# Fitting a binder's sheet against a YozE SAM-like domain

This site posed a problem of mixed chemistry. On the target, a bacterial YozE SAM-like domain-containing protein, exposed phenylalanines and a leucine lay close to an arginine and a glutamate. A binder had to cover the greasy groups without stranding the charges away from water. Every structure and change in affinity described here was computed, and none was measured at the bench.

Target sequence: MTFYNFIMGFQNDNTPFGILAEHVSEDKAFPRLEERHQVIRAYVMSNYTDHQLIETTNRAISLYMAN

Starting binder, 94 residues: MKIKDLKIKGIFLTFELVDGKLKKTLNLFVPLPKEKYKDKSDEEIIKEVLKEIKDIIELAKKLGLDKPKEIFVARNKEGSIIVNFYFSNEEENQ

Modelled complex:
């Protein structure tokens, strides 16, 4: 499962994961086919500036890796 | 509900040196059976899970993470329910 498809499972949820999902859905450059958590982390660290979104991404990656 | 009946996905403890300061985080995910919890409020779910993870809360306190920075109940499109407990000693900045 790609990280994009994983996080889109929380779209419309009123939580930090839902907020991340919505932001990611609006990001046309997001690596939507990527399954490697290291690439997702590097992308977000390089392209996002909102500290809460970056923090939420790291929390979501932890859950994604546990699958 | 007992801890052994919780299928905790993981406890992620990290230590990072950022600008000479030690950043500590503890990130806990507790998945719940959806049929039992689908009709419960977030507050009821959190209260029940807190009773079962007291040992982990005490461990966090011993690491200098006195209280969760954030707790939420996430629900995905498939109806899965996951409680996230997030501890960090990092102060929020803009």
């Amino acid at each position: 499962m790609t990280f994009y498809n994983f996080i889109m499972g929380f779209q419309n949820d009123n939580t930090p994961f839902g907020i991340l999902a919505e932001h990611v859905s609006e990001d046309k450059a997001f690596p939507r086919l990527e399954e490697r958590h290291q690439v997702i982390r590097a992308y977000v660290m390089s392209n996002y500036t909102d500290h809460q979104l970056i923090e939420t991404t790291n929390r979501a990656i932890s859950l994604y890796m546990a699958n | 509900m007992k801890i052994k009946d919780l299928k905790i996905k993981g406890i992620f403890l990290t230590f990072e040196l950022v600008d000479g300061k030690l950043k500590k985080t503890l990130n806990l995910f507790v998945p719940l059976p959806k049929e039992k919890y689908k009709d419960k409020s977030d507050e009821e779910i959190i209260k029940e899970v807190l009773k079962e993870i007291k040992d982990i809360i005490e461990l966090a306190k011993k690491l200098g993470l006195d209280k969760p920075k954030e707790i939420f109940v996430a629900r995905n499109k498939e109806g899965s329910i996951i409680v996230n407990f997030y501890f960090s000693n990092e102060e929020e900045n803009q």

The minibinder met the target with four strands and a loop. Each candidate was made from, and compared with, the best design so far, called the parent. Replacements always refer to the binder.

## Around the target's Arg59

The first candidate changed Asn84 to Asp, in strand 4, and predicted affinity rose sharply. Asn84 had hydrogen-bonded to the target's Arg59, and the aspartate made a salt bridge instead. A carboxylate has nearly the shape of the amide it replaced, so it probably added electrostatic attraction with little need for extra room. This design became the parent.

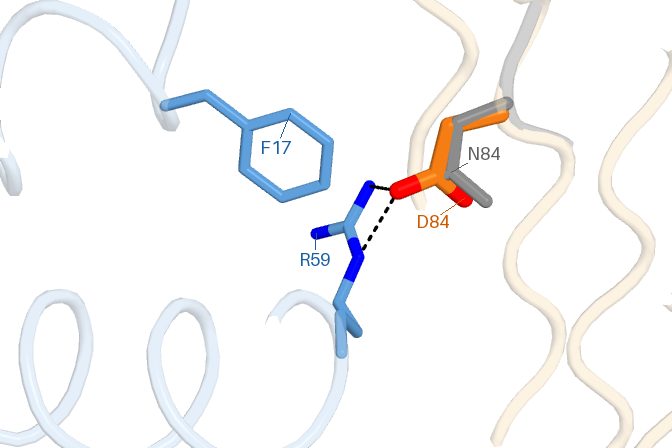
Asn84 to Asp beside the target's Phe17 and Arg59, with the old side chain gray, the new one orange and target residues blue. In every panel, a dashed line is a polar contact in that particular model; the description keeps to bonds found in a majority of the models.

With Phe29 to Glu in strand 2 and Lys77 to Asp in the loop, predicted affinity fell a long way. Phe29 had rested against the target's Arg59, Ser62 and Leu63; glutamate lost Arg59 and put a charge against the leucine. Position 77 kept its backbone hydrogen bond to the target's Gly9. Losing the ring seemed the likelier cause, though the replacements were not separated.

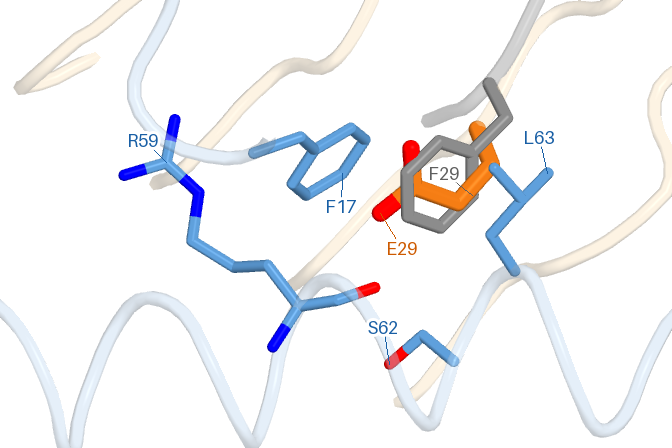
Phe29 to Glu, with the target's Phe17, Arg59, Ser62 and Leu63.

Pairing Lys69 to Phe, in strand 3, with Asp84 to Tyr also brought a steep fall in predicted affinity. No reliable binding pose emerged. The parent's Lys69 and Asp84 had formed salt bridges with the target's Glu55 and Arg59, respectively, and neither aromatic replacement could supply the missing charge.

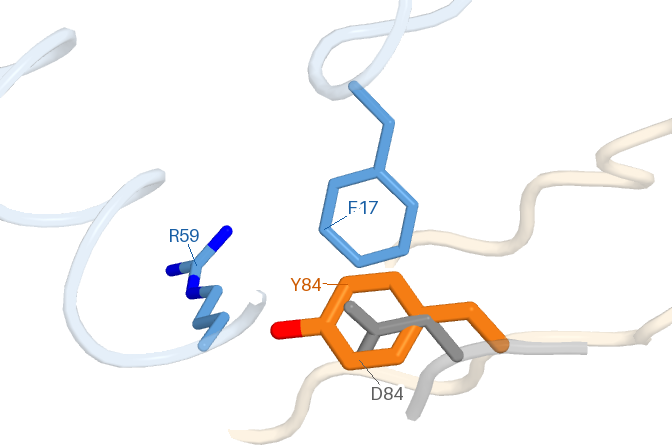
Asp84 to Tyr near the target's Phe17 and Arg59.

Predicted affinity rose when Glu70 to Asp, in strand 3, was combined with Lys77 to Asp. Glu70 had paired with the target's Arg59 but also lay near its like-charged Glu55. The shorter aspartate kept the salt bridge, packed against Arg59 and was no longer close to Glu55, plausibly easing repulsion. Asp77 retained the contacts with the target's Gly9. Neither replacement could take sole credit, and both passed into the new parent.

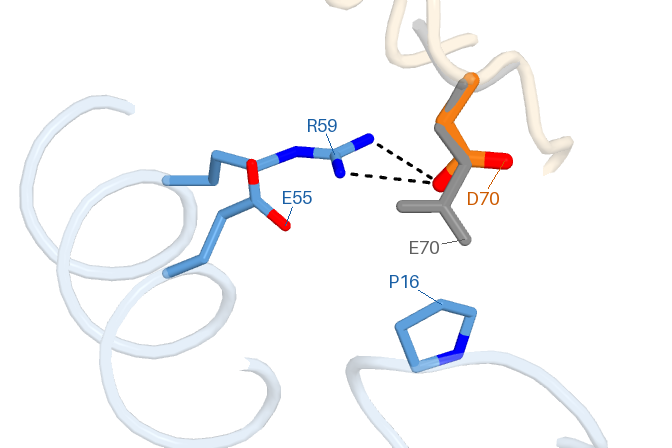
Glu70 to Asp among the target's Pro16, Glu55 and Arg59.

## The Gly9 and Phe10 edge, and the scaffold behind it

Thr14 to Ile, in strand 1, together with the reversal of Asp77 to Lys, made predicted affinity fall markedly. Position 14 had no persistent target contact in either form, and lysine held the target's Gly9 just as aspartate had. The binder's Lys9 came away from the target's Leu63, but little else accounted for so large a loss.

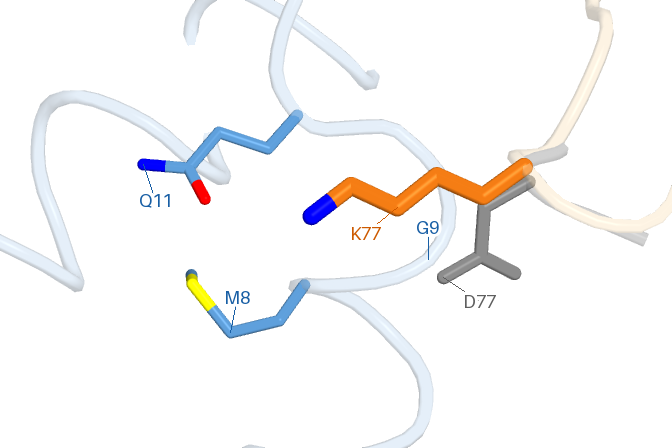
Asp77 to Lys alongside the target's Met8, Gly9 and Gln11.

The next candidate combined Lys36 to Glu with Asp77 to Lys, and predicted affinity again fell heavily. The complex could not be placed with confidence. Lys36 had sat in a loop with no steady hold on the target, while Asp77 had bonded through its backbone, so the parent's contacts did not show which charge reversal mattered.

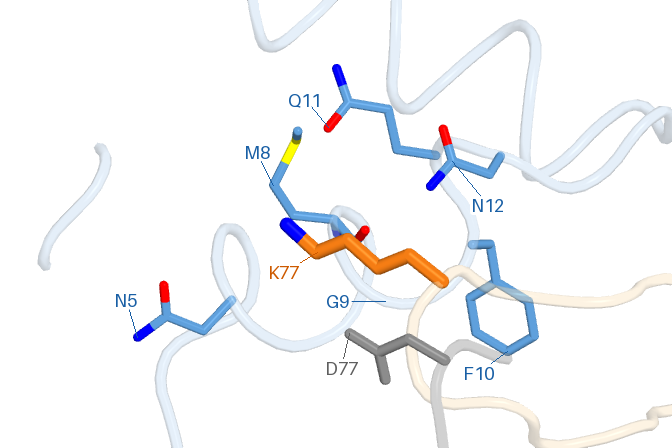
Asp77 to Lys, laid onto the parent's pose, with the target's Asn5 and Met8 through Asn12.

A large fall in predicted affinity followed Lys36 to Glu with Asn76 to Pro. Here too the binding pose was uncertain. Asn76 had lain against the target's Phe10, beside the loop residues that made backbone hydrogen bonds. Proline restricts backbone geometry and could have disturbed them, but the change at position 36 confounded that reading.

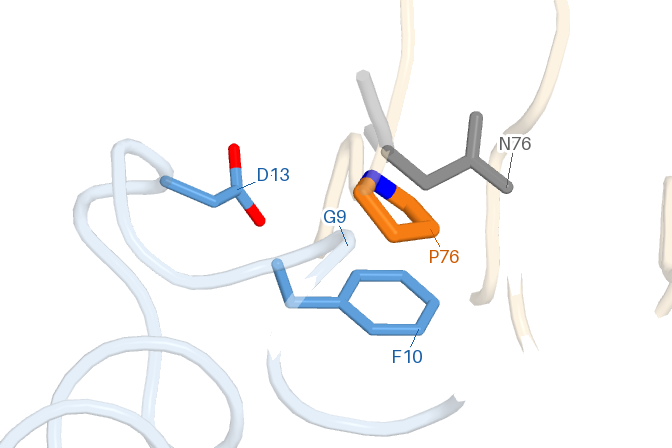
Asn76 to Pro, superimposed on the parent's pose, near the target's Gly9, Phe10 and Asp13.

Replacing Phe72 with Trp and Arg75 with His sent predicted affinity far down, leaving no dependable pose. From strand 3, Phe72 had nestled among the target's Thr15, Pro16, Phe17 and Arg59, where an indole may have been too bulky. In the loop, Arg75 had made a backbone hydrogen bond to the target's Asp13, and its lost positive charge could also have counted.

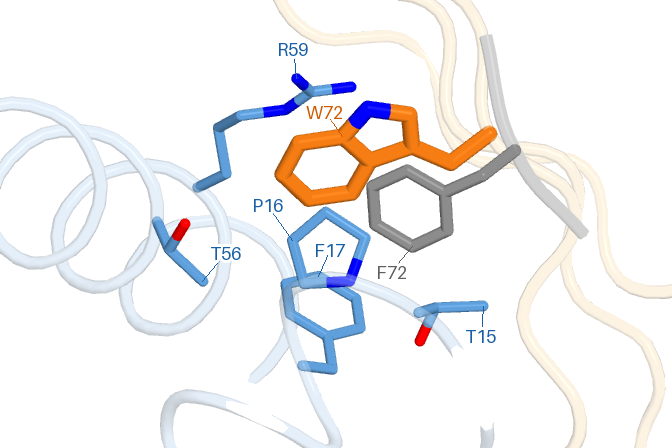
Phe72 to Trp amid the target's Thr15, Pro16, Phe17, Thr56 and Arg59.

For Asp5 to Asn alone, predicted affinity fell drastically. This loop residue had made no lasting contact with the target, yet the candidate had no well-defined pose. The interface offered no explanation, although an effect on the binder's fold or overall charge was conceivable.

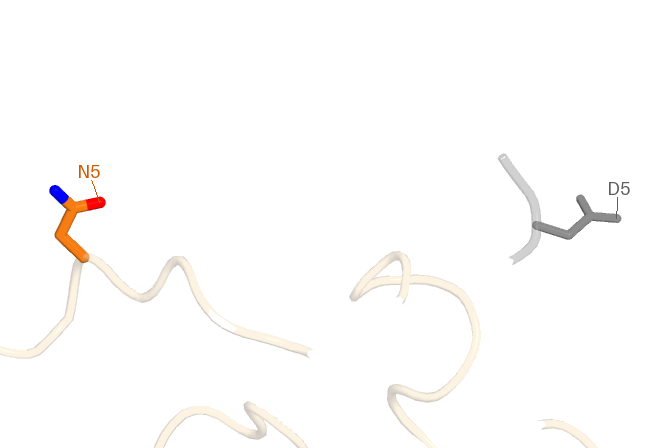
Asp5 to Asn, laid onto the parent's pose, with no target residue close enough to draw.

Asn76 to Pro was then tried by itself, and predicted affinity fell far below the parent's. No trustworthy pose remained in which to check the contact with the target's Phe10. In this background, the proline was enough to cause a loss without any change at position 36.

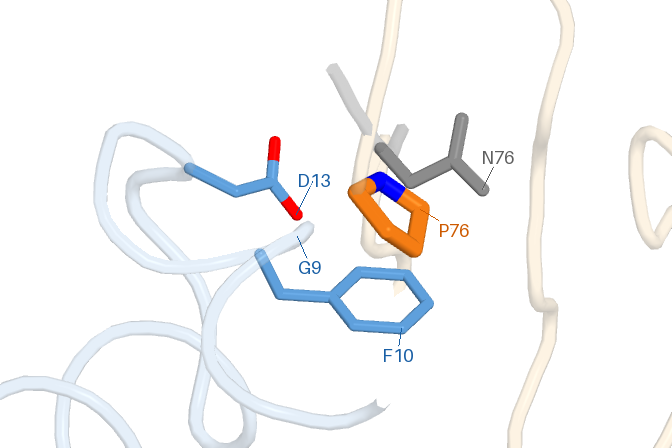
Asn76 to Pro on its own, overlaid on the parent's pose beside the target's Gly9, Phe10 and Asp13.

## The helical face around Leu63 and the supporting strands

Lys9 to Leu, in strand 1, came with the reversal of Asp84 to Asn, and predicted affinity fell substantially. Leucine still touched the target's Leu63 and Ala66 but could not reproduce lysine's hydrogen bond to Asn67. Position 84 went back from a salt bridge to a hydrogen bond with the target's Arg59. The earlier gain from Asp84 made that reversal a likely contributor and left the cost of Leu9 unresolved.

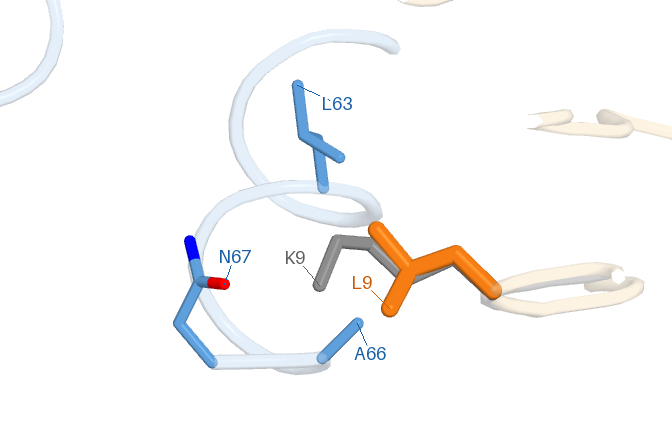
Lys9 to Leu against the target's Leu63, Ala66 and Asn67.

On its own, Thr14 to Ile produced a deep fall in predicted affinity. Neither side chain engaged the target steadily, and the only contact lost was between the binder's Lys9 and the target's Leu63, hardly a full explanation. The result did mean that the earlier pairing with Asp77 to Lys could not be taken as evidence against lysine.

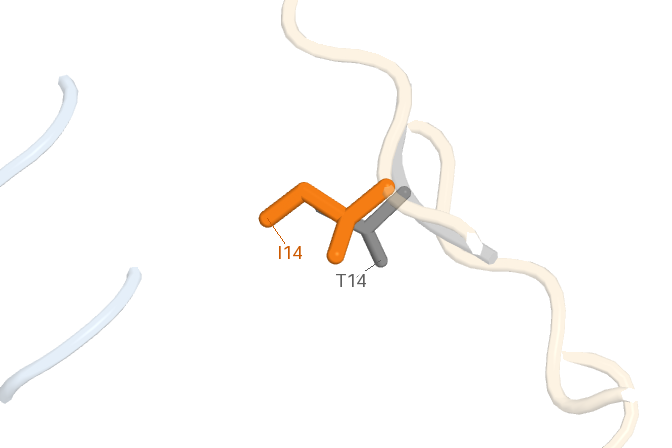
Thr14 to Ile, with no target residue near enough to be shown.

Predicted affinity fell severely with Phe29 to Leu and Arg75 to Ile, and the docking became uncertain. Leucine kept position 29 hydrophobic but lacked the flat face that had covered the target's Arg59, Ser62 and Leu63. The branched isoleucine might also have disturbed the backbone bond to the target's Asp13. Either replacement could have been responsible.

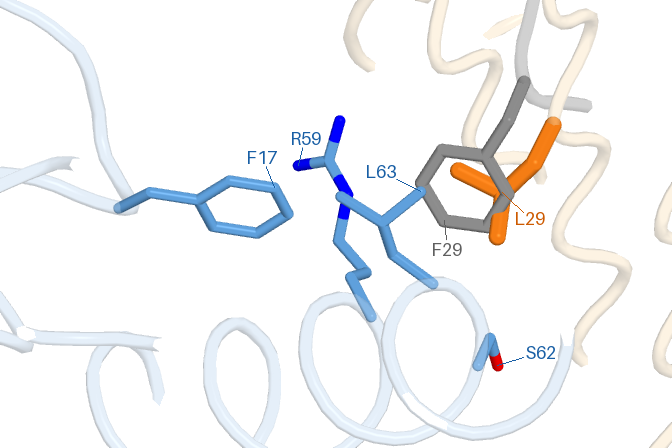
Phe29 to Leu near the target's Phe17, Arg59, Ser62 and Leu63.

Enlarging Phe29 to Trp caused a major fall in predicted affinity. The indole touched the target's Leu63 and Ala66, giving up Arg59 and Ser62. Meanwhile the binder's Lys9 lost its packing on Leu63 and its hydrogen bond to Asn67. The bigger ring appeared to have shifted along the helix at its neighbour's expense.

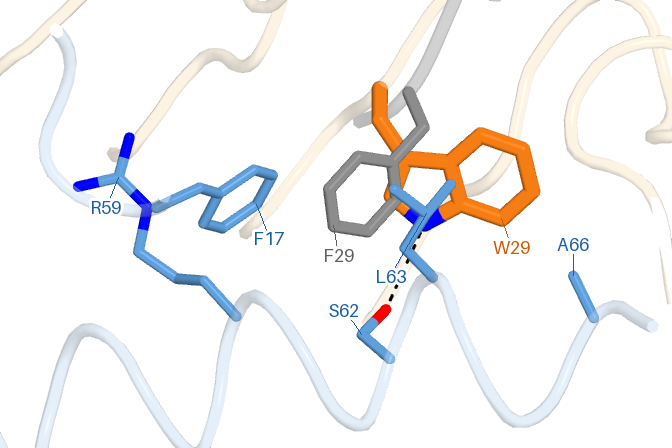
Phe29 to Trp, with the target's Phe17, Arg59, Ser62, Leu63 and Ala66.

When Asn76 to Trp was joined by Ile82 to Trp, in strand 4, predicted affinity fell steeply. The original side chains had lain against the target's Phe10 and Leu63, respectively. Such hydrophobic partners might seem to invite large rings, but no convincing pose was found, perhaps because there was too little room.

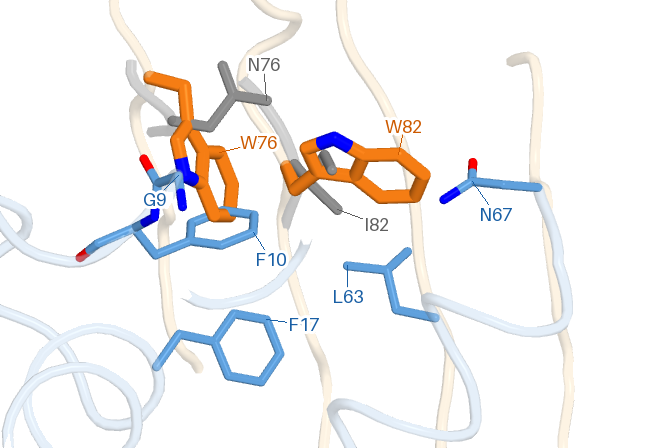
Asn76 to Trp and Ile82 to Trp, laid onto the parent's pose, with the target's Gly9, Phe10, Phe17, Leu63 and Asn67.

Leu13 to Ile, in strand 1, left predicted affinity essentially unchanged. Neither isomer made regular contact with the target, and the swap conserved size and hydrophobicity. It was not carried forward.

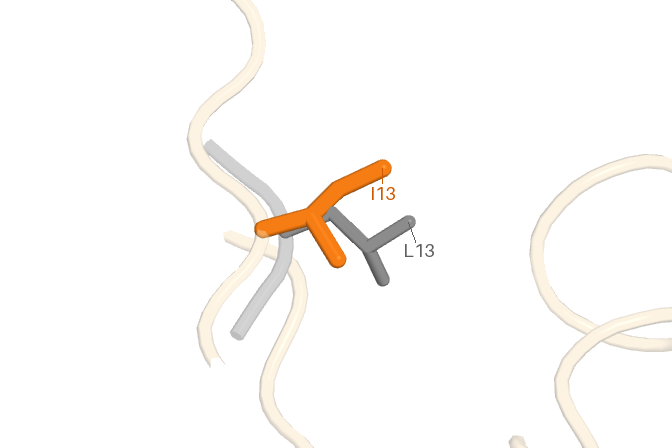
Leu13 to Ile, with no target residue within drawing range.

Changing Phe29 to Tyr made predicted affinity fall sharply. Tyrosine stayed against the target's Ser62 and Leu63 but exchanged packing on Arg59 for a hydrogen bond to that residue's backbone. The new bond may not have repaid the cost of taking a hydroxyl out of water. Like glutamate and tryptophan, tyrosine had lost the packing on Arg59 that phenylalanine provided.

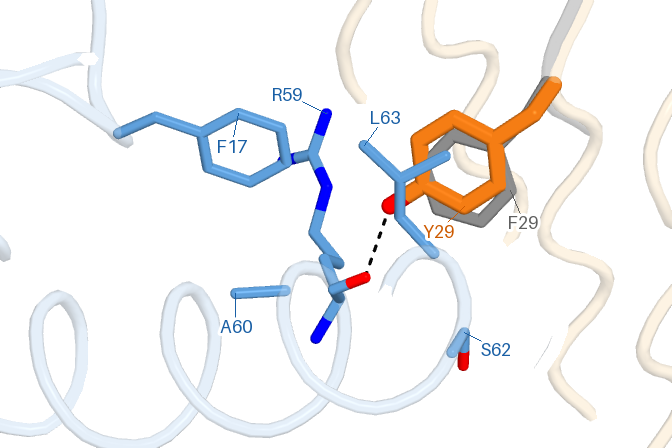
Phe29 to Tyr beside the target's Phe17, Arg59, Ala60, Ser62 and Leu63.

## The Glu55 and Phe10 flanks

Tyr86 to Lys, in strand 4, gave a large fall in predicted affinity. Tyrosine had packed against the target's Glu55 and Arg59 and hydrogen-bonded to Glu55; with lysine, the pose could not be settled. Although lysine could in principle pair with the glutamate, it removed the ring and probably brought positive charge too near the arginine.

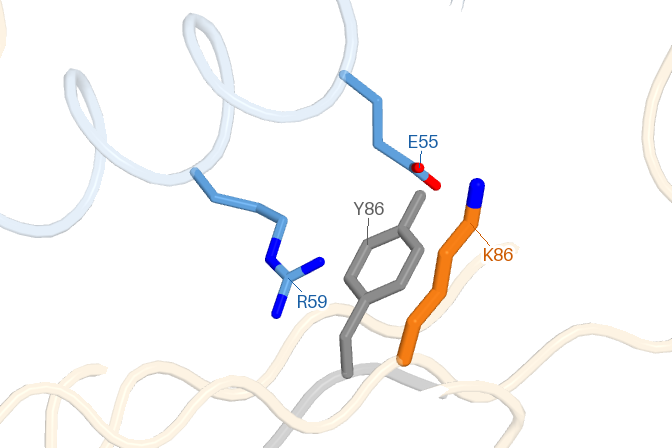
Tyr86 to Lys, placed on the parent's pose, with the target's Glu55 and Arg59.

Pro31 to Glu, in strand 2, was combined with Asn76 to Pro, and predicted affinity rose. Pro76 packed against the target's Phe10 as asparagine had, while position 31 made no steady target contact before or after. Some packing was even lost, including that of the binder's Ala74 on the target's Phe17, so contacts did not explain the gain. Since Pro76 alone had been harmful in the same parent, its outcome evidently depended on position 31, perhaps through the conformation of the sheet. Glu31 was never tried alone. Both replacements were kept.

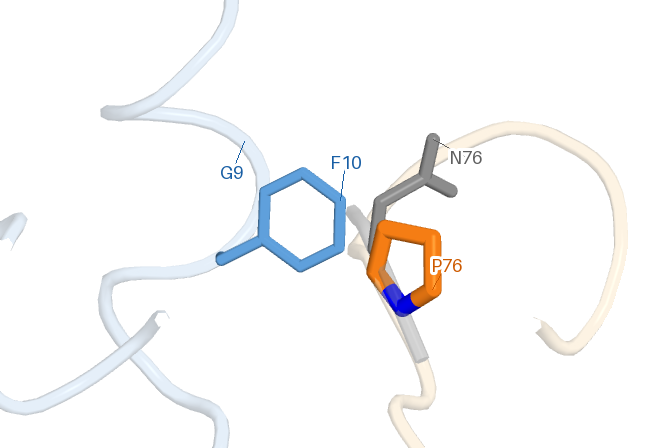
Asn76 to Pro next to the target's Gly9 and Phe10.

## What the target asked of a binder

That last candidate was the best overall, with a confidently modelled interface and a predicted affinity far above the starting design's. It carried Pro31 to Glu, Glu70 to Asp, Asn76 to Pro, Lys77 to Asp and Asn84 to Asp.

Final sequence: MKIKDLKIKGIFLTFELVDGKLKKTLNLFVELPKEKYKDKSDEEIIKEVLKEIKDIIELAKKLGLDKPKDIFVARPDEGSIIVDFYFSNEEENQ

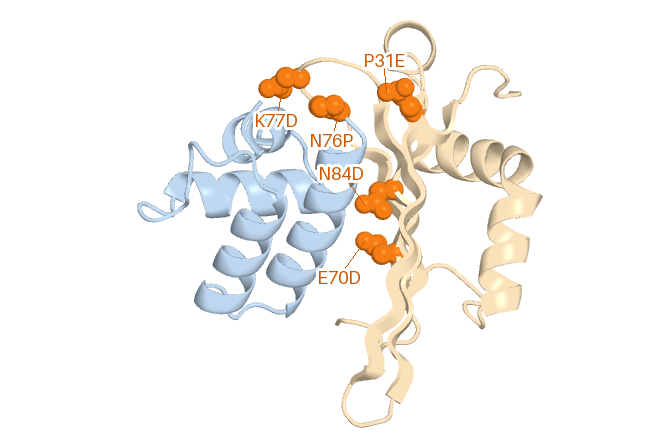
The final complex, with the target pale blue, the binder pale orange and side chains that differ from the start as orange spheres.

The predictions favored surrounding the target's Arg59 with short carboxylates and aromatic rings. Asp84 had the clearest support, while Asp70 reached the arginine without crowding the target's Glu55. That glutamate was met by the binder's Lys69 and Tyr86.

On the hydrophobic surface, the models preferred Phe29 across the target's Arg59, Ser62 and Leu63, and retained Phe72 against Pro16 and Phe17, Ile82 against Leu63, and Lys9 reaching Asn67. At the edge, the binder's Ala74 and Pro76 covered the target's Phe10, while positions 75 and 77 made backbone hydrogen bonds to Asp13 and Gly9. Pro76 was favored only alongside Glu31.

The predictions argued against removing the charged partners of Arg59, adding bulk or polarity at position 29, or trading Tyr86 for lysine. Added tryptophans at 72, 76 and 82 also fared badly, though only in combinations. Even away from the interface, the models favored keeping the binder's Asp5 and Thr14.